# Design review: an antibody Fv against a Paenibacillus transcriptional repressor

Target, a Paenibacillus transcriptional repressor or one domain of it: MAQSDLNQALQHIRSKNIPLTPQRYALLEYLYTRDSYTTVKDICDALNERYPHINATSVYSSLHVFKQLGLVRELAVNDTFLRYEAAICS

Starting Fv: VH: QVQLVQSGAEVKKPGSSVKVSCKASGGTFSNSSVSWVRQAPGQGLEWMGRINLGRGKANYAQKFQGRVTITADKSTSTAYMELSSLRSEDTAVYYCAREDVEDDSSGDDIFEIVWGQGTAVTVSS VL: DIQMTQSPSSLSASVGDRVTITCRASQSGYSFVSWYQQKPGKAPKLLIYAGSFLASGVPSRFSGSGSGTDFTLTITSLQPEDFATYYCQQDGLFIDTFGQGTKVEIK

This is the structural model for those sequences.
Amino acid sequence: MAQSDLNQALQHIRSKNIPLTPQRYALLEYLYTRDSYTTVKDICDALNERYPHINATSVYSSLHVFKQLGLVRELAVNDTFLRYEAAICS
Amino acid sequence: QVQLVQSGAEVKKPGSSVKVSCKASGGTFSNSSVSWVRQAPGQGLEWMGRINLGRGKANYAQKFQGRVTITADKSTSTAYMELSSLRSEDTAVYYCAREDVEDDSSGDDIFEIVWGQGTAVTVSS
Amino acid sequence: DIQMTQSPSSLSASVGDRVTITCRASQSGYSFVSWYQQKPGKAPKLLIYAGSFLASGVPSRFSGSGSGTDFTLTITSLQPEDFATYYCQQDGLFIDTFGQGTKVEIK
Repeated sequence: MAQSDLNQALQHIRSKNIPLTPQRYALLEYLYTRDSYTTVKDICDALNERYPHINATSVYSSLHVFKQLGLVRELAVNDTFLRYEAAICS
Repeated sequence: QVQLVQSGAEVKKPGSSVKVSCKASGGTFSNSSVSWVRQAPGQGLEWMGRINLGRGKANYAQKFQGRVTITADKSTSTAYMELSSLRSEDTAVYYCAREDVEDDSSGDDIFEIVWGQGTAVTVSS
Repeated sequence: DIQMTQSPSSLSASVGDRVTITCRASQSGYSFVSWYQQKPGKAPKLLIYAGSFLASGVPSRFSGSGSGTDFTLTITSLQPEDFATYYCQQDGLFIDTFGQGTKVEIK
């Protein structure tokens, strides 16, 4: 199910002829394999283990792209705290 | 335009150790990772381990755990792979591969993989 | 460690042929799968990453597909420069694993 949703998201990106760097792939995979929403800090901490250049700026940029594509949902906790999760559910 | 230069070929006796170096020209050291891959004559590629140059942490394939040590020196932009307790089946070409990132104007980083030229290590009595 | 089982181990083909190479992971899940080309005496060259995305400068006759545990590299019209050995690789957060390789030879 999580893998099927990730494959749907990847097909969506491919159909738009949008290049996907390995680090953006890793971000998408991270979100699509979690049980719950997460923060930019948690994303940075998880992905920096594999991709040393990952920082908050690069994560926000990638999340913006994915949100515009409908692949990631942005959640406001009490309208002040942002959380992120996969948007495609099957 | 990162380039990787590895140390020269080595002939080693069984039971000894070898330490191969991989020096980078260019790139940002802390934004990179270096993997080590070997290839015995007529055989396939075998991944040995990777060091995250930002964190200084290495991870190893289970087969090499306990025999391989991967380190780096920021001041010389050089990664090292040391393999101990050498045996004849460790005869191979050893490659380093460095993942480097360049910023782009669109806010997505450009990811590149650069390979060293390989270092032949022969283990014989 | 995840094991990657690649097939066939070798194949013979002619220029213009369609070639298919498969790779199977020992576990399903979060596999980033890449494909590499290697010619004798040379370092490997990245062709495909994340299952289906072409690396920069790679001709469009190369394509990758698959999901879960089963992945495929396809060359739709084999060219003389494509005679080489091909490897799949699983790229993990901590460790990677190569397949055994597939040698593509001229018939």

The site combines helices and loops of the target. The stretch from Leu20 to Glu29 meets VL and CDR-H3, while Asn48 to His53 meets the VH loops and CDR-L3. Target Asn7, Arg14 and Ser61 provide further contacts.

Every structure and every effect on binding described here is computed, not measured. Residues are numbered sequentially along each chain, without an antibody numbering scheme. Each round makes one mutation in the template, the best design so far, and is judged against it.

## CDR-H3 and the VL face

Round 1 changes VH Asp109 to His, which scores below the template. The aspartate hydrogen-bonds to target His53 and rests against it, while its backbone bonds to target Gln23. The histidine variant has no reliable pose, so the cause is uncertain, but a bulkier, largely neutral ring may be a poor substitute for a carboxylate here.

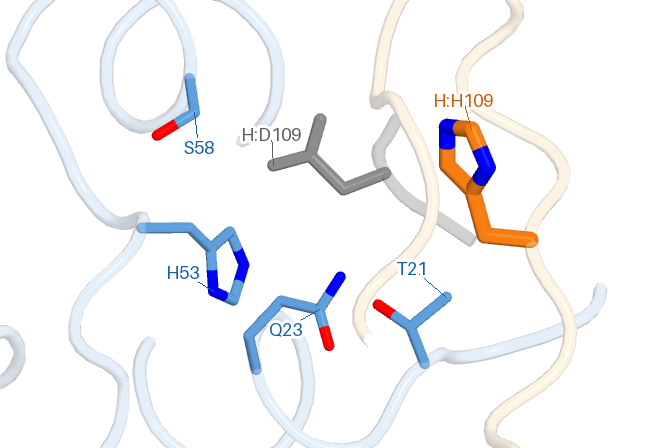
VH Asp109 to His, overlaid on the template's pose, with the old side chain gray, the new one orange, and target Thr21, Gln23, His53 and Ser58 blue. Here and below, any dashes link polar atoms that lie close in one sampled model; the text counts only contacts that most of the models share.

In round 2, VL Tyr49 to Trp is predicted to weaken binding. This framework tyrosine lies against target Leu20, Thr21 and Pro22 and hydrogen-bonds to the Leu20 backbone. The variant cannot be placed with confidence. Tryptophan is still aromatic, but it lacks the hydroxyl and may be too large to fit along this loop.

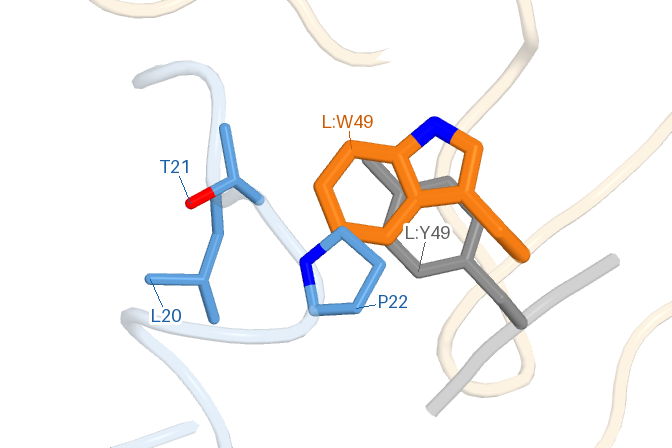
VL Tyr49 to Trp beside target Leu20, Thr21 and Pro22.

Round 3, VL Gly29 to His, ranks about level with the template and is not kept. The CDR-L1 glycine only grazes target Gln3, and histidine finds no lasting partner. VH Asp109 gains a hydrogen bond to target Gln23, without evident benefit.

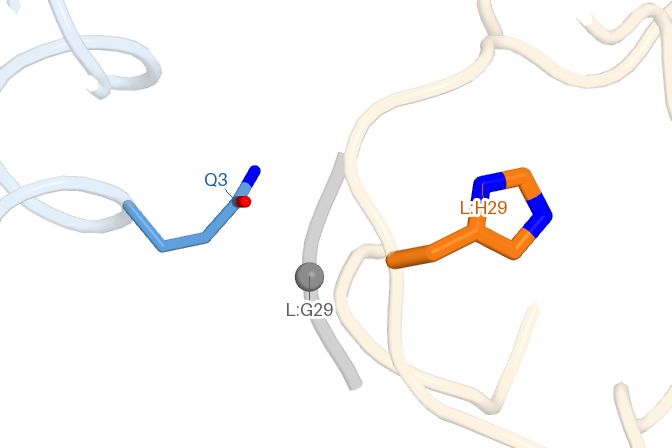
VL Gly29 to His, shown with target Gln3.

## CDR-H1 and CDR-H2 around target Pro52

With VH Asn52 to Lys in round 4, the Fv is less likely to bind, by the model. The CDR-H2 asparagine hydrogen-bonds to the backbone of target Asn48 and Glu49 and sits against Pro52. No dependable pose emerges with lysine. A short amide suits close backbone bonding, and a long charged chain probably cannot reproduce that geometry, even with an acid nearby.

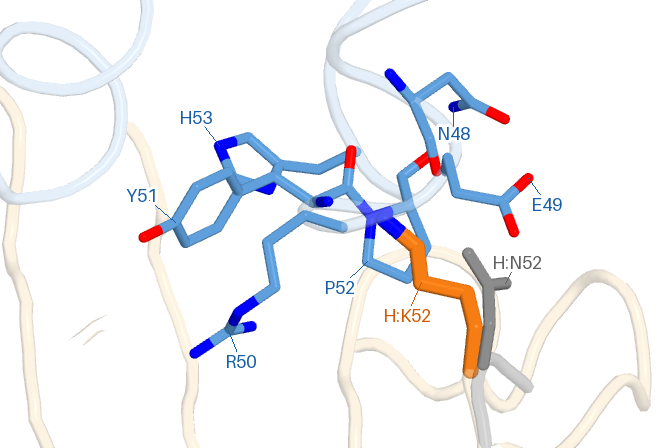
VH Asn52 to Lys, overlaid on the template's pose, with target Asn48 through His53.

Round 5 takes VH Asn31 to Trp and ranks worse. In CDR-H1, the asparagine leans on target His53. An indole could in principle stack on a histidine, but the variant's placement is uncertain, and there may be too little room for it.

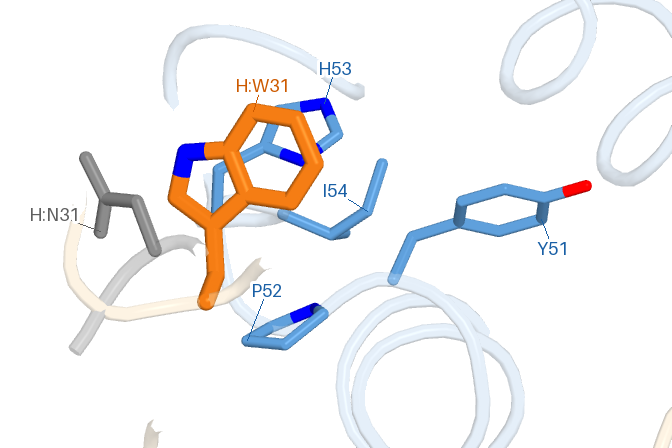
VH Asn31 to Trp, overlaid on the template's pose, with target Tyr51, Pro52, His53 and Ile54.

VH Ser32 to Asn, in round 6, scores below the template. The serine makes only a glancing contact with target Pro52, and the variant gives no trustworthy pose. The contacts do not explain the loss.

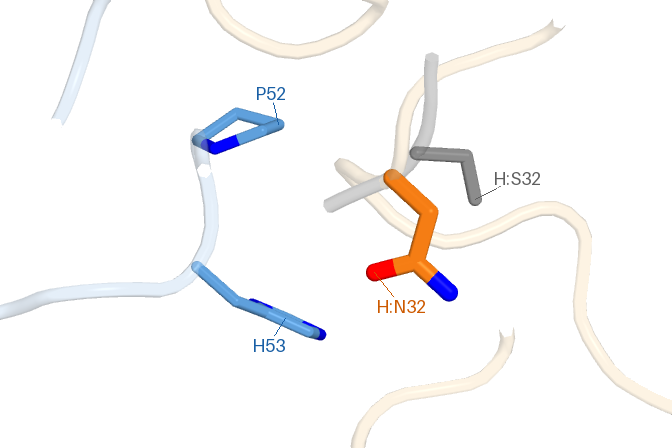
VH Ser32 to Asn near target Pro52 and His53.

## CDR-L3 and CDR-L1

Round 7 changes VL Leu93 to Tyr and is predicted to weaken binding. The leucine rests against target Arg50, which also forms salt bridges with VH Glu99 and VL Asp91. The tyrosine variant has no well-defined pose. Its longer, rigid side chain may crowd an arginine that is already closely surrounded.

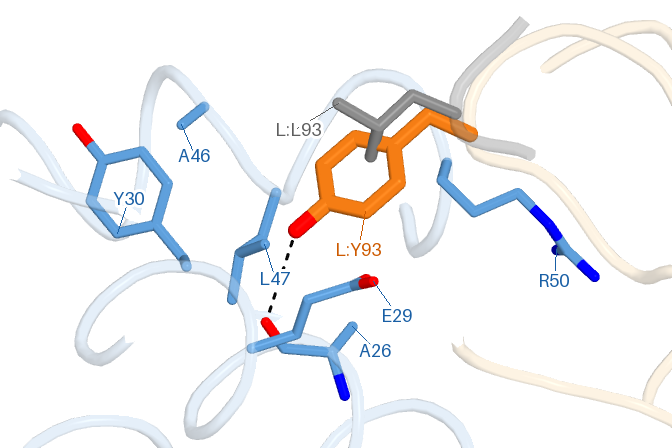
VL Leu93 to Tyr, with target residues including Glu29, Tyr30, Leu47 and Arg50.

In round 8, VL Ser31 to Asn leaves predicted binding about unchanged. The serine's backbone hydrogen bond to target Tyr25 survives, and asparagine adds packing against that tyrosine and hydrogen bonds to target Gln3 and Asn7. Such polar bonds may do little more than replace bonds to water. The template keeps its serine.

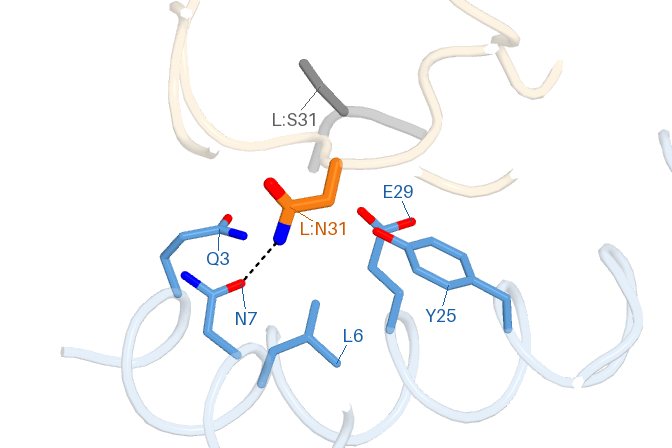
VL Ser31 to Asn among target Gln3, Leu6, Asn7, Tyr25 and Glu29.

## CDR-H3 and CDR-H1 around target Gln23 and His53

Round 9 takes VH Asp109 to Glu, which ranks better and becomes the template. Aspartate contacts target His53 and reaches target Gln23 through a backbone bond. Glutamate hydrogen-bonds to both, lies against target Gln23 and Arg24, and forms a salt bridge with Arg24. VH Asp108 loses its own bridge to that arginine, and VH Asn59 gains a hydrogen bond to target Glu49. Taken with the histidine result, this suggests that the position favors an acid, and that one more methylene improves its reach.

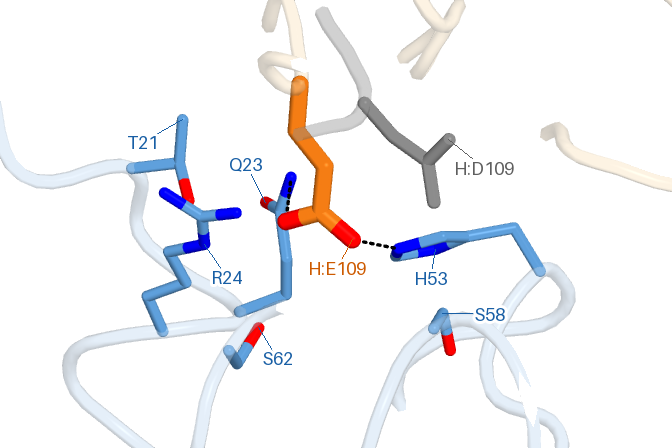
VH Asp109 to Glu, with target residues including Thr21, Gln23, Arg24 and His53.

VH Ser30 to Tyr, in round 10, makes the Fv less likely to bind, by the model. The serine scarcely reaches target Pro52, and the tyrosine variant cannot be positioned reliably. No clear cause shows in the contacts.

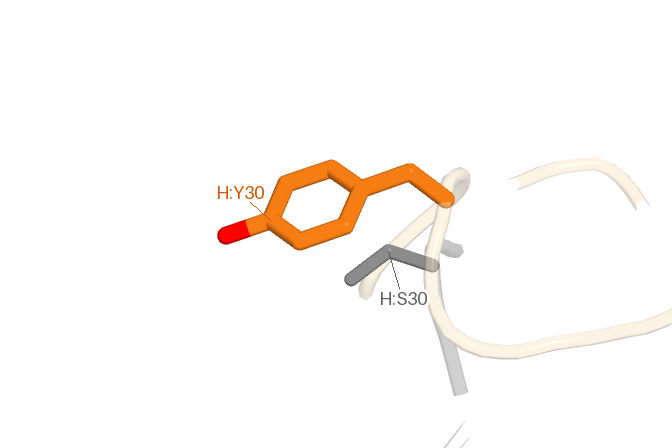
VH Ser30 to Tyr, with no target residue close enough to be drawn.

Round 11, VH Val101 to Pro, scores far below the template. The valine nestles against target Gln23 and His53, the same pair that VH Glu109 engages. With proline the pose is unresolved. Proline restricts the backbone and removes its amide hydrogen, so it may distort CDR-H3 and disturb neighboring contacts as well as its own.

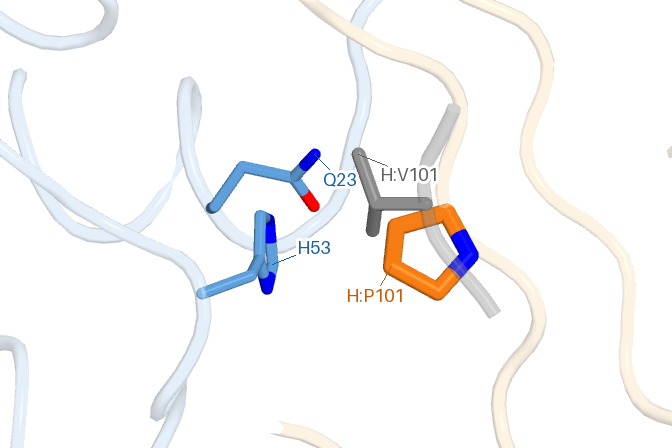
VH Val101 to Pro beside target Gln23 and His53.

## The VL loops at target Tyr25 and Arg50

In round 12, VL Phe32 to Glu is predicted to weaken binding greatly. The phenyl ring lies against target Pro22 and Tyr25, whereas the variant has no convincing pose. A carboxylate beside these largely nonpolar rings would probably have to shed water with little in return.

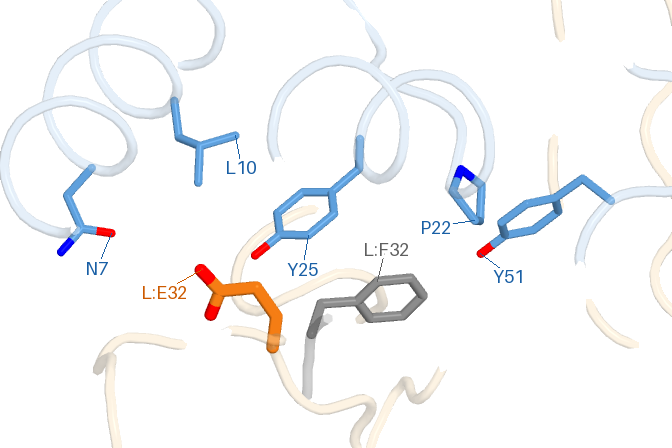
VL Phe32 to Glu, overlaid on the template's pose, with target residues including Pro22, Tyr25 and Tyr51.

Round 13 changes VL Gly92 to Asp and ranks worse. The CDR-L3 glycine just brushes target Arg50, but the new acid forms no salt bridge with it. Instead the Fv adopts a different pose, with the aspartate in marginal contact with target Ser58. The original arrangement may depend on glycine's small size or backbone freedom.

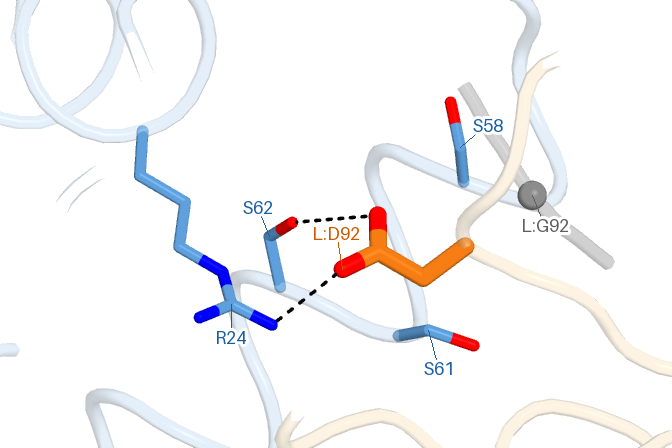
VL Gly92 to Asp, with the template overlaid on the variant's pose, near target Arg24, Ser58, Ser61 and Ser62.

## Target Glu49 and Glu29

With VH Arg55 to Ser in round 14, the design scores above the template and replaces it. This CDR-H2 arginine forms a salt bridge with target Glu49 in the starting design, but by this round it only lies against Asn48 and Glu49. Serine hardly touches Glu49. Elsewhere, VH Glu109 gains packing against target His53, and VH Lys57 loses its bridge to target Glu49. The contacts do not clearly explain the gain, though it may help to drop a long, flexible side chain that no longer pairs its charge.

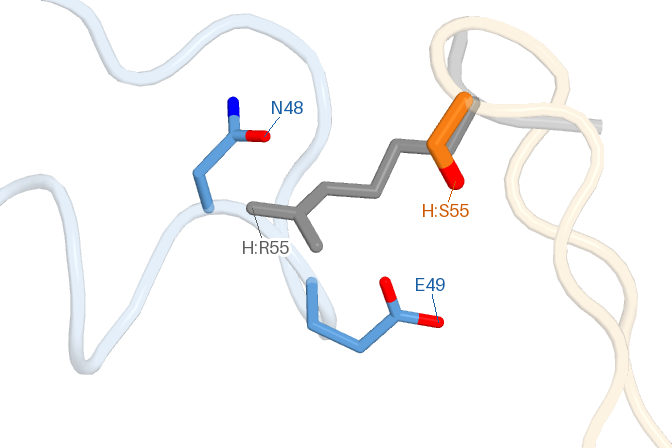
VH Arg55 to Ser beside target Asn48 and Glu49.

Round 15, VL Tyr30 to Arg, is predicted to strengthen binding and is carried forward. Tyrosine simply rests against target Glu29. Arginine keeps that contact and adds a salt bridge, the likeliest source of the gain. The bridge from VH Lys57 to target Glu49 also returns, while VL Ser31 loses a backbone hydrogen bond to target Glu29 and VL Tyr49 loses its packing against target Thr21.

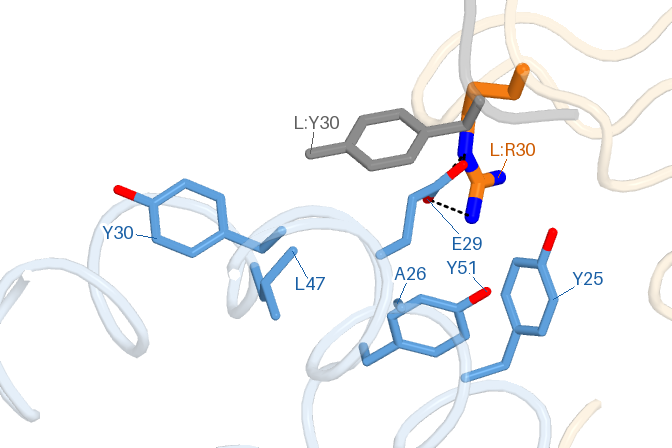
VL Tyr30 to Arg, with target residues including Tyr25, Ala26, Glu29 and Tyr51.

## The surfaces around target Pro22 and Pro52

In round 16, VL Phe32 to Ser scores about the same as the template and is not adopted. Serine keeps the contact with target Tyr25 but gives up Pro22. Meanwhile, VL Arg30 gains a hydrogen bond to target Tyr51, and VL Tyr49 and Phe53 pick up target Thr21 and Ile13, respectively, which may compensate. The ring thus seems dispensable, and the glutamate penalty in round 12 more likely reflects charge, although the two rounds use different templates.

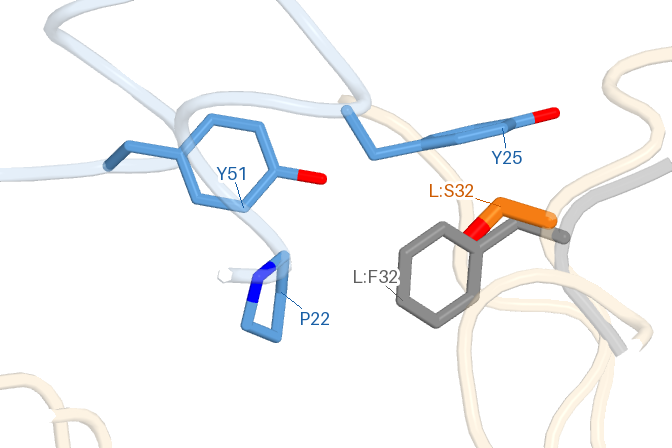
VL Phe32 to Ser near target Pro22, Tyr25 and Tyr51.

Round 17 takes VL Tyr49 to Arg and ranks far worse. Arginine still meets target Pro22 but lacks the tyrosine's hydrogen bond to the Leu20 backbone, and VH Val101 loses its packing against target Gln23. New hydrogen bonds from VL Ser31 to target Gln3 and from VL Asp91 to target Tyr51 do not compensate. Since tryptophan also falls short, this position appears to favor tyrosine's particular combination of ring size and hydroxyl.

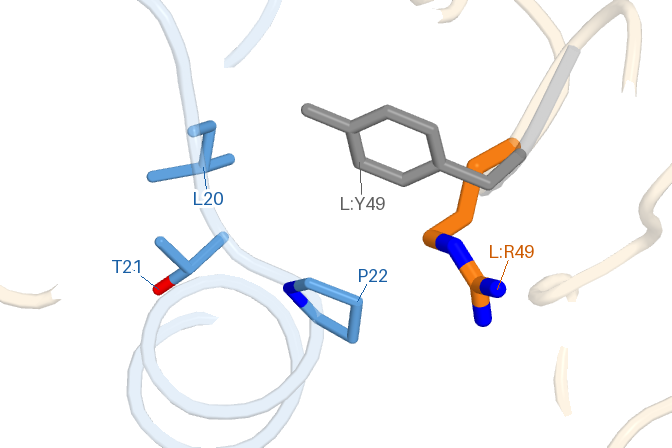
VL Tyr49 to Arg beside target Leu20, Thr21 and Pro22.

VH Asn52 to Tyr, in round 18, leaves the Fv far less likely to bind, by the model. Tyrosine lies against target Arg50 and Pro52 but forfeits the bonds to the backbone of Asn48 and Glu49. Hydrogen bonds from VH Asn59 to target Glu49 and from VH Glu109 to target His53 also go, as does the packing of VL Tyr49 against target Pro22. New contacts with target Thr21, Gln3 and Ile13 do not offset this. As with lysine, a larger side chain seems unable to stand in for the compact amide.

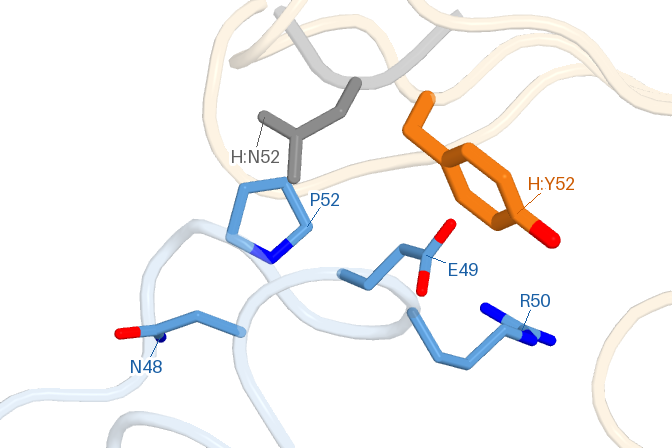
VH Asn52 to Tyr among target Asn48, Glu49, Arg50 and Pro52.

## The whole interface

The best design is the template from round 15, which carries VH Asp109 to Glu, VH Arg55 to Ser and VL Tyr30 to Arg. It ranks far better than the starting Fv, and its interface is predicted with confidence.

Final Fv: VH: QVQLVQSGAEVKKPGSSVKVSCKASGGTFSNSSVSWVRQAPGQGLEWMGRINLGSGKANYAQKFQGRVTITADKSTSTAYMELSSLRSEDTAVYYCAREDVEDDSSGDEIFEIVWGQGTAVTVSS VL: DIQMTQSPSSLSASVGDRVTITCRASQSGRSFVSWYQQKPGKAPKLLIYAGSFLASGVPSRFSGSGSGTDFTLTITSLQPEDFATYYCQQDGLFIDTFGQGTKVEIK

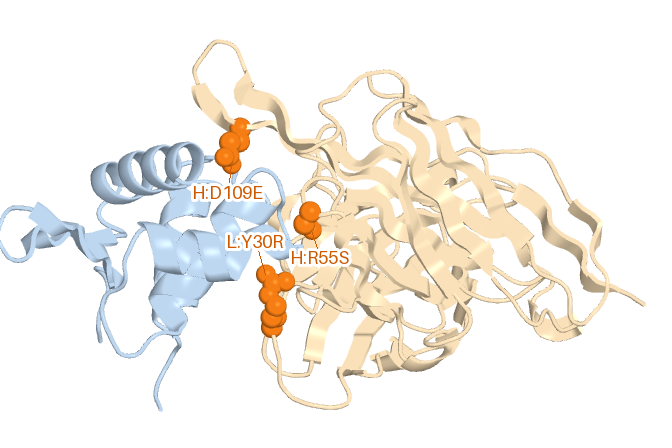
The whole final complex, with the target pale blue, the Fv pale orange and the side chains that differ from the start as orange spheres.

The predictions favor a binder whose charged side chains reach specific partners. Glutamate at VH 109 pairs with target Arg24 and, in the final design, hydrogen-bonds to Thr21, Gln23 and His53. Arginine at VL 30 pairs with target Glu29. At VH 55, a small serine is preferred to arginine. Salt bridges from VH Glu99 and VL Asp91 to target Arg50, and from VH Lys57 to target Glu49, are also part of the modelled interface, though no round mutates those residues.

The predictions also favor side chains that bond to the target's backbone: asparagine at VH 52 for Asn48 and Glu49, and tyrosine at VL 49 for Leu20. The aliphatic packing of VH Val101 and VL Leu93 is worth retaining, on the evidence of one replacement each. VL 32 accepts either phenylalanine or serine against target Tyr25.

The computed results argue against acids at VL 32 and VL 92, proline at VH 101, and larger side chains at VH 30, 31, 32 and 52 or VL 93. Extra hydrogen bonds to target Gln3 and Asn7 bring no predicted gain, and neither variant that gives up a bond to the target's backbone at VL 49 or VH 52 for new contacts elsewhere comes close to its template.